User: The target is elongation factor P from Dictyoglomus turgidum: MISVNDFYPGLTIELEGEIYIVLEYQHVHMAQGQATVRVKLKNLKTGNVIRKTFKSDEYVPQAFINKREAEYLYKQGDEYYFIDNESFEQYILTEEQLGDAIKYLKEGNTVSVLFYEGNPIGIELPTTVVLEVVETDPGLRGDTVSGGSKPAKLETGLVIQVPLFIQIGDKVVVDTRYAKYVERA
The starting nanobody is: DVQLVESGGGLVQAGGSLRLSCAASGFTFSIADMYWGRQAPGKGREWVSGIWVEVGAIAYASSVKGRFTISRDNAKNTLYLQMNNLKPEDTALYYCAKVEILSRRPGIIHVYYYWGQGTQVTVSS

Here is the predicted structure of the unmutated complex.
């Protein structure tokens, strides 16, 4: 249990069966009311951001998150299988637990599997991944410099905006936090 | 008794190839999930490749994908690892493993490994 007065950015807490990371916090003192703590929380599984207000005398469970490097092996139905690089144990995460992260998963890629109390709860993607373009419009550009972009569908189903010179078959480096083209691989 | 005997290791120059074999006995080979692992000097054991028979899956560690190929011959009870374009960082003792499932929990499959003695692969620059 941790006091809400001891919150800091990066703290992980459990709230209503979900794990959140504290992004921001603010102590609020009212002349005639009880002091409160307003926090901005990110759900580790979904990425959704919420705001919540606590009374200054509240305590919440602190979540201690362990990480293990694992490789994505395959999926079967809505279940995604990972193998721990050191222990060779297999971890199973559902499509629901992974959310949008599945759009960045390529078989054989390494991710961090997140554990809470010995159970896998999600993954942390590397900051960038390399994916192949499987569908995009021809974007022929001569010597004209333009800020134009076009959608490209990648091998995992992810759709991002790319420069017009990108063609089907090109491999691109993608920022997994913002779903953005970084560079040609 | 489960027995696994690796062979085919040796000294090879960078860019070269080797084929490792794992002769298996003491279990029904054709239905067993099988892995290759390796251990470099001063490092922990690292997963390299595996075959999962029931689901029909084959996978490789990212460090070897595209260069290594796992295969099996059920008639000979033998697992293979074809290693191409070898690099100095591939230097390690290579083990095959038979996987036995100990328990299943939501989200985790706990396994036991029968390991062979290993075969040394040394890649010079």
């Amino acid at each position: 249990m941790i006091s809400v007065n001891d919150f800091y950015p990066g703290l992980t807490i459990e709230l209503e069966g979900e794990i959140y990371i504290v992004l921001e916090y603010q102590h609020v003192h009212m002349a005639q009311g009880q002091a409160t703590v307003r926090v901005k929380l990110k759900n580790l599984k979904t990425g959704n951001v919420i705001r919540k207000t606590f009374k200054s005398d509240e305590y919440v469970p602190q979540a201690f998150i362990n990480k293990r490097e694992a490789e994505y092996l395959y999926k079967q139905g809505d279940e995604y299988y990972f193998i721990d690089n050191e222990s060779f144990e297999q971890y199973i995460l559902t499509e629901e637990q992974l959310g949008d992260a599945i759009k960045y998963l390529k078989e054989g890629n390494t991710v961090s599997v997140l554990f809470y109390e010995g159970n896998p709860i999600g993954i942390e993607l590397p900051t960038t991944v390399v994916l192949e373009v499987v569908e995009t419009d021809p974007g022929l550009r001569g010597d004209t410099v333009s800020g134009g972009s076009k959608p490209a569908k990648l091998e995992t189903g992810l759709v991002i905006q790319v420069p017009l010179f990108i063609q089907i078959g090109d491999k691109v480096v993608v920022d997994t936090r913002y779903a953005k083209y970084v560079e040609r691989a | 008794d489960v027995q696994l005997v690796e062979s085919g290791g040796g000294l090879v120059q960078a860019g070269g190839s080797l084929r490792l074999s794992c002769a298996a006995s003491g279990f029904t080979f054709s239905i067993a999930d099988m892995y290759w692992g390796r251990q470099a000097p001063g490092k922990g054991r690292e997963w390299v490749s595996g075959i999962w028979v029931e689901v029909g899956a084959i996978a490789y560690a990212s460090s070897v994908k595209g260069r290594f190929t796992i295969s099996r011959d059920n008639a000979k009870n033998t697992l293979y690892l074809q290693m191409n374009n070898l690099k100095p960082e591939d230097t390690a003792l290579y083990y095959c493993a038979k996987v036995e499932i100990l328990s299943r929990r939501p989200g985790i499959i706990h396994v036991y490994y029968y390991w062979g003695q290993g075969t040394q692969v040394t890649v010079s620059s």
Where do they meet?

Reply: Mostly along target strands. Numbering each chain sequentially, binder Gly107 and Ile109 in CDR3 pair backbones with target Ile92 and Gln90. CDR2 covers target Leu73 and Tyr74, while framework tryptophans meet target Phe88. All structures and binding effects here are computed, not measured.

User: Tell me what P106H + Y112K does to affinity.

Reply: Raises it, by prediction, so this candidate becomes the template for further replacements. Binder His106 rests against target Asn119, which proline only grazed, and its neighbors gain packing. Position 112 makes no lasting contact either way, though neither replacement is tested alone.

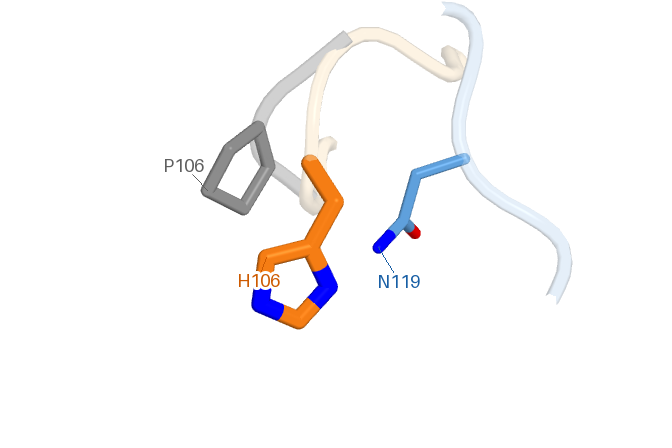
P106H beside target Asn119, with the old side chain gray, the new orange and target residues blue. Dashes in these pictures mark polar contacts in a single prediction; the description keeps to bonds found in a majority of the models.

User: Would you expect R104Y + G107V to help engagement?

Reply: No, it should hinder it severely. Binder Arg104 and Gly107 both contact target Ile92 in the template, but this candidate cannot be placed reliably. Branched valine may disturb the backbone pairing.

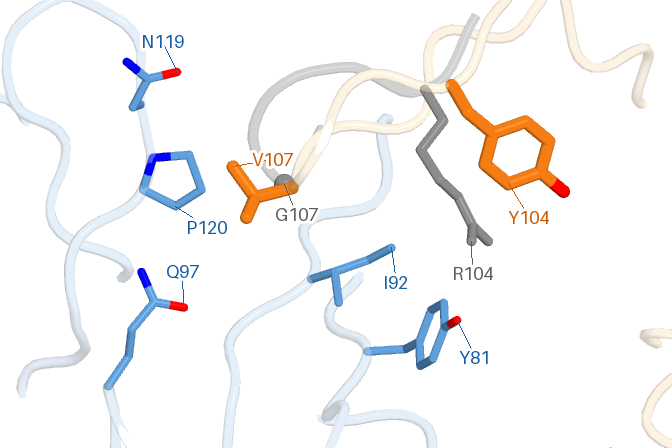
R104Y + G107V near target Tyr81, Ile92 and Pro120.

User: Does I109H + H110K give better affinity than the template has?

Reply: No, poorer predicted affinity. Binder His109 adds a hydrogen bond to target Gln90 but loses isoleucine's packing there and on Tyr81. Binder Lys110, despite its complementary charge, drops histidine's bond to target Glu89.

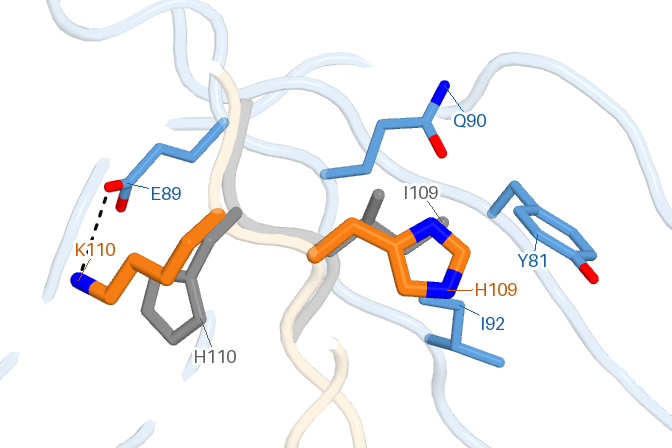
I109H + H110K with target Tyr81, Glu89 and Gln90.

User: Suppose someone swaps in G107A + I109V. Is that an upgrade?

Reply: No, a predicted downgrade. Alanine adds contact with target Ile92 and Pro120, but the shorter valine misses target Tyr81, and binder His106 leaves target Asn119.

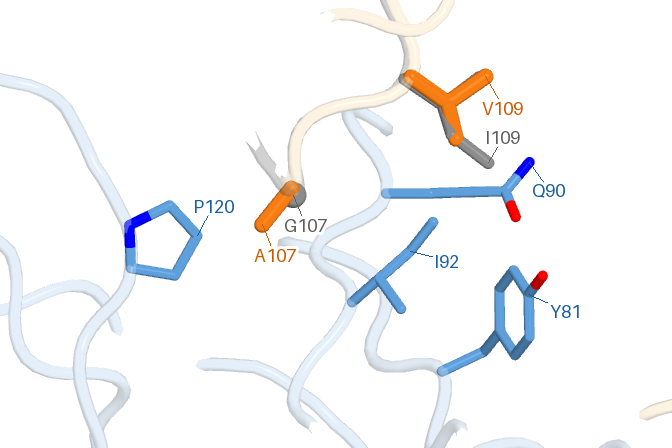
G107A + I109V with target Tyr81, Ile92 and Pro120.

User: Would H106M + I108L bind any differently?

Reply: Yes, more weakly in the model. Leucine keeps isoleucine's contacts with target Tyr91 and Pro120, but methionine only brushes target Asn119, and binder His110 loses its bond to target Glu89.

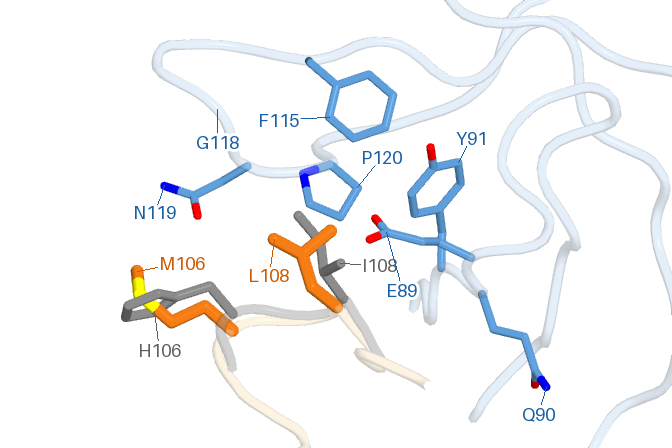
H106M + I108L with target Tyr91, Asn119 and Pro120.

User: Tell me what A59L + V111R does to affinity.

Reply: Lowers it sharply, by prediction, leaving no dependable arrangement. In the template, binder Ala59 sits against target Leu73 and binder Val111 skims target Phe88. Larger side chains may not fit.

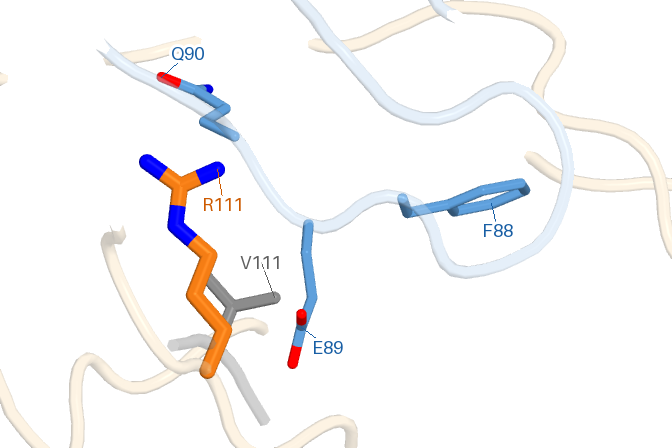
V111R near target Phe88, Glu89 and Gln90.

User: Would you expect G107W + I109H to help?

Reply: No, it should hinder engagement greatly. Backbone pairing survives, with new hydrogen bonds to target Asn119 and Gln90, but binder residues 104, 106, 108 and 109 all lose packing. Tryptophan's bulk may displace the loop.

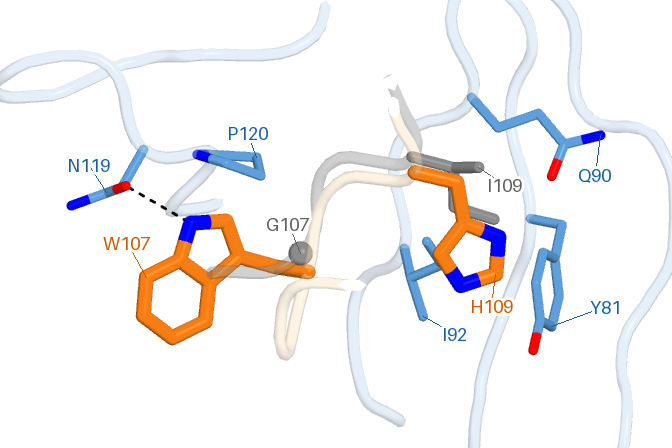
G107W + I109H with target Gln90, Ile92 and Asn119.

User: Does W52R + H106K give better affinity?

Reply: No, poorer computed affinity. Arginine trades tryptophan's packing against target Leu73 and Tyr74 for hydrogen bonds to target Tyr74 and Gln90, while lysine still meets target Asn119. Framework contacts also shift. Losing aromatic cover may be the cost.

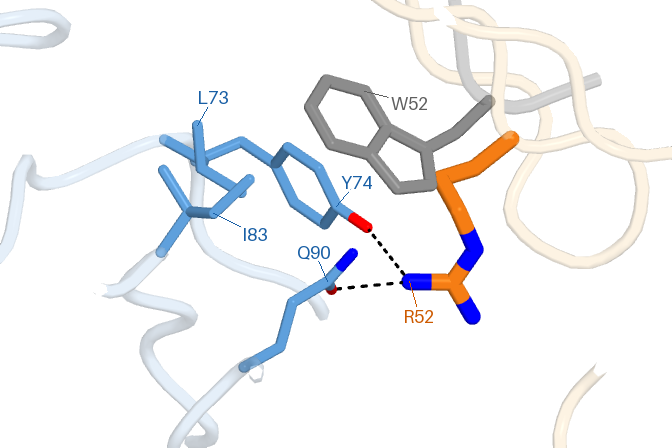
W52R with target Leu73, Tyr74 and Gln90.

User: Suppose someone swaps in V55L + R104W. An upgrade?

Reply: No, a large predicted downgrade. The template's Val55 touches target Tyr74, and its Arg104 touches target Ile92. With no trustworthy placement for this candidate, the cause stays unclear.

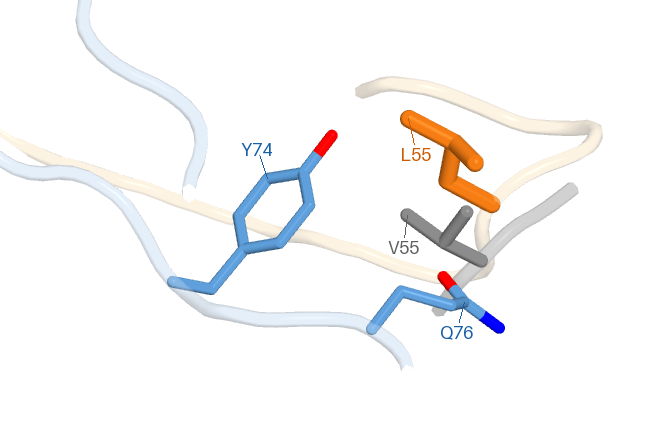
V55L near target Tyr74 and Gln76.

User: Would A57W + G107K bind any differently?

Reply: Yes, far more weakly, by prediction, with no settled geometry. Binder Ala57 and Gly107 lie against target Tyr74 and Ile92 respectively, so crowding is plausible at either.

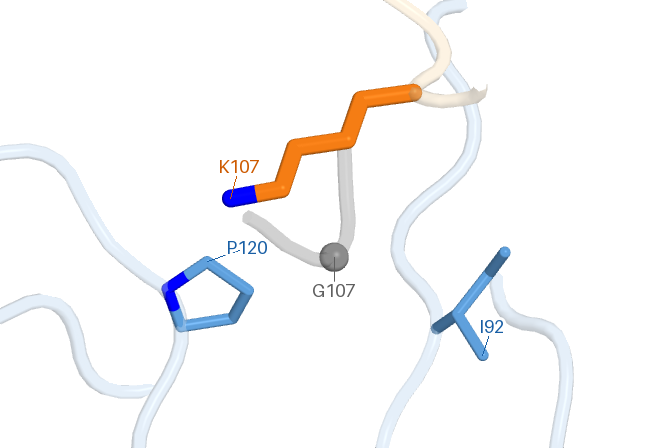
G107K laid onto the template's pose, near target Ile92 and Pro120.

User: Tell me what I109Y + V111R does to affinity.

Reply: Lowers it greatly in the model, and the complex is uncertain. Tyrosine may overfill isoleucine's place by target Tyr81, or arginine's charge may sit badly beside target Phe88.

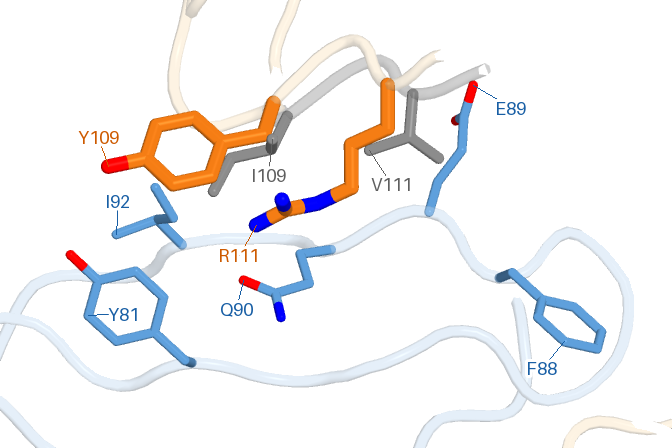
I109Y + V111R near target Tyr81, Phe88 and Gln90.

User: Would you expect V55L + I109V to help?

Reply: No, it should hinder engagement. Leucine preserves contact with target Tyr74, but valine again falls short of target Tyr81, suggesting it is too small.

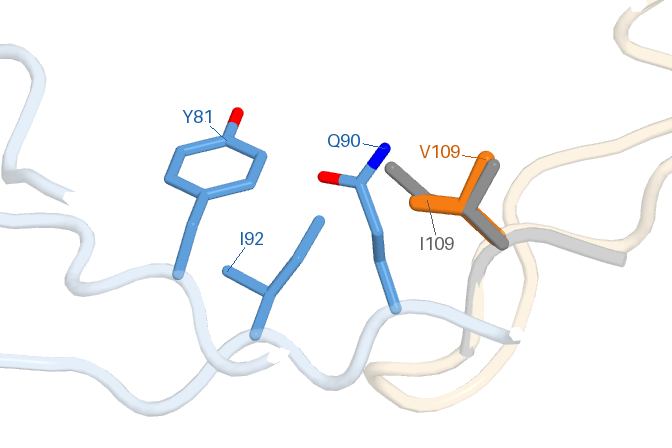
I109V with target Tyr81, Gln90 and Ile92.

User: Does I109L + Y113L give better affinity?

Reply: Yes, better predicted affinity, making this the template. Binder Leu109 keeps its backbone bond and packing with target Gln90 but leaves Tyr81 and Ile92. Binder Leu113 stays against target Phe88 without tyrosine's hydrogen bond. Meanwhile, binder Ser62 gains a bond to target Thr110, and binder His110 nestles against target Glu89. Those gains may compensate; the replaced residues' own contacts don't explain the improvement.

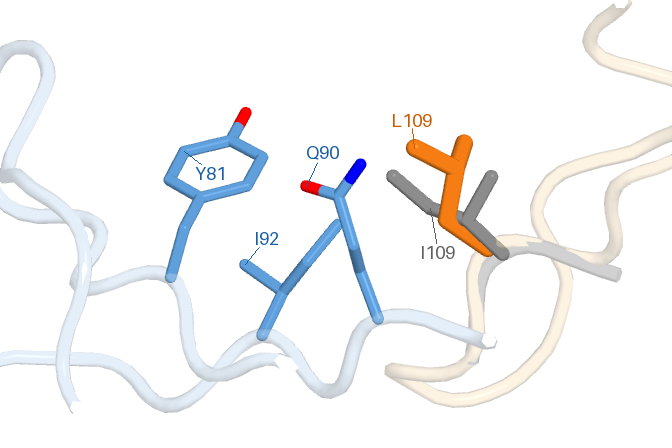
I109L with target Tyr81, Gln90 and Ile92.

User: Suppose someone swaps in W52F + H106G. An upgrade?

Reply: No, more of a wash in predicted binding, so the template stays. Phenylalanine covers target Leu73 and Tyr74 as tryptophan does. Glycine hardly reaches target Asn119, suggesting histidine's contact there is dispensable.

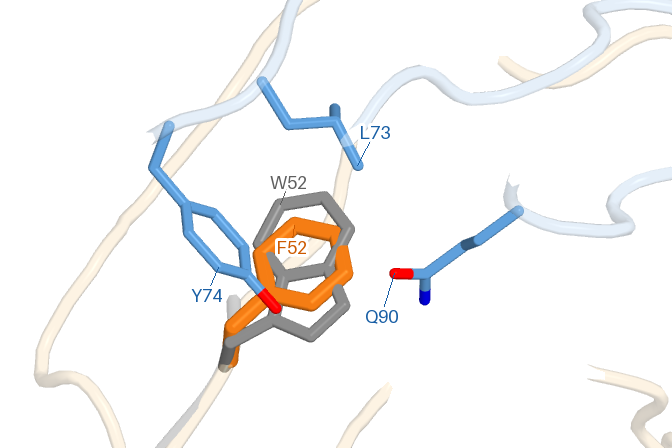
W52F with target Leu73 and Tyr74.

User: Would L109H + L113V bind any differently?

Reply: Yes, more weakly, by prediction. Histidine adds a bond to target Gln90 and contact with Ile92, but valine scarcely reaches target Phe88. Binder Tyr35 loses its own bond to target Gln90, and framework contacts thin.

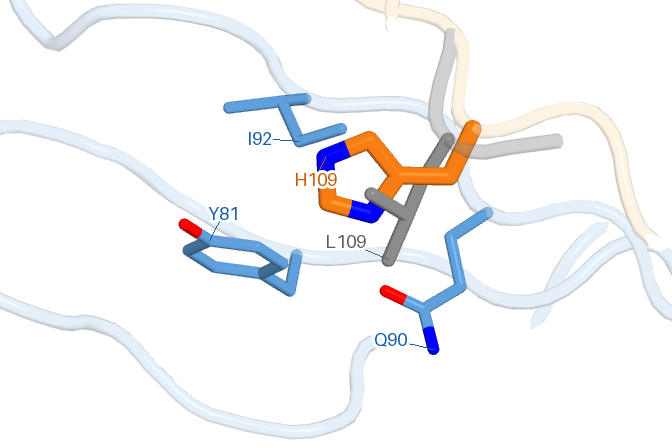
L109H with target Tyr81, Gln90 and Ile92.

User: Which candidate comes out best?

Reply: The one carrying P106H + I109L + Y112K + Y113L. It is predicted to bind far better than the start, with moderate confidence in its interface.

Its sequence is: DVQLVESGGGLVQAGGSLRLSCAASGFTFSIADMYWGRQAPGKGREWVSGIWVEVGAIAYASSVKGRFTISRDNAKNTLYLQMNNLKPEDTALYYCAKVEILSRRHGILHVKLYWGQGTQVTVSS

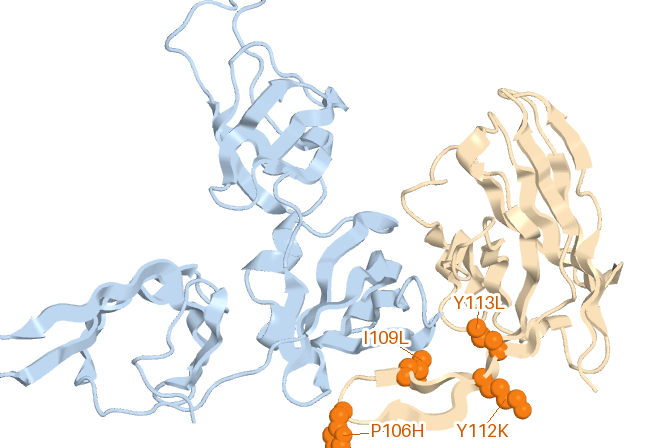
The final complex, target pale blue and binder pale orange, with replaced side chains as orange spheres.

User: What does this target want from a binder?

Reply: The predictions favor backbone pairing from binder positions 107 and 109 to target Ile92 and Gln90, surrounded by well-fitted hydrophobic side chains. On the binder, that means glycine at 107, leucines at 109 and 113, an aromatic at 52 and small residues at 57 and 59. Binder His110 bonds to target Glu89, while binder Tyr35, Trp47 and Trp115, never varied, gather around target Phe88.

They disfavor candidates with a side chain at 107, histidine, valine or tyrosine at 109, aromatics at 104, or arginine at 52 or 111, even where hydrogen bonds are gained. Since the replacements come in pairs, each single-position preference remains an inference.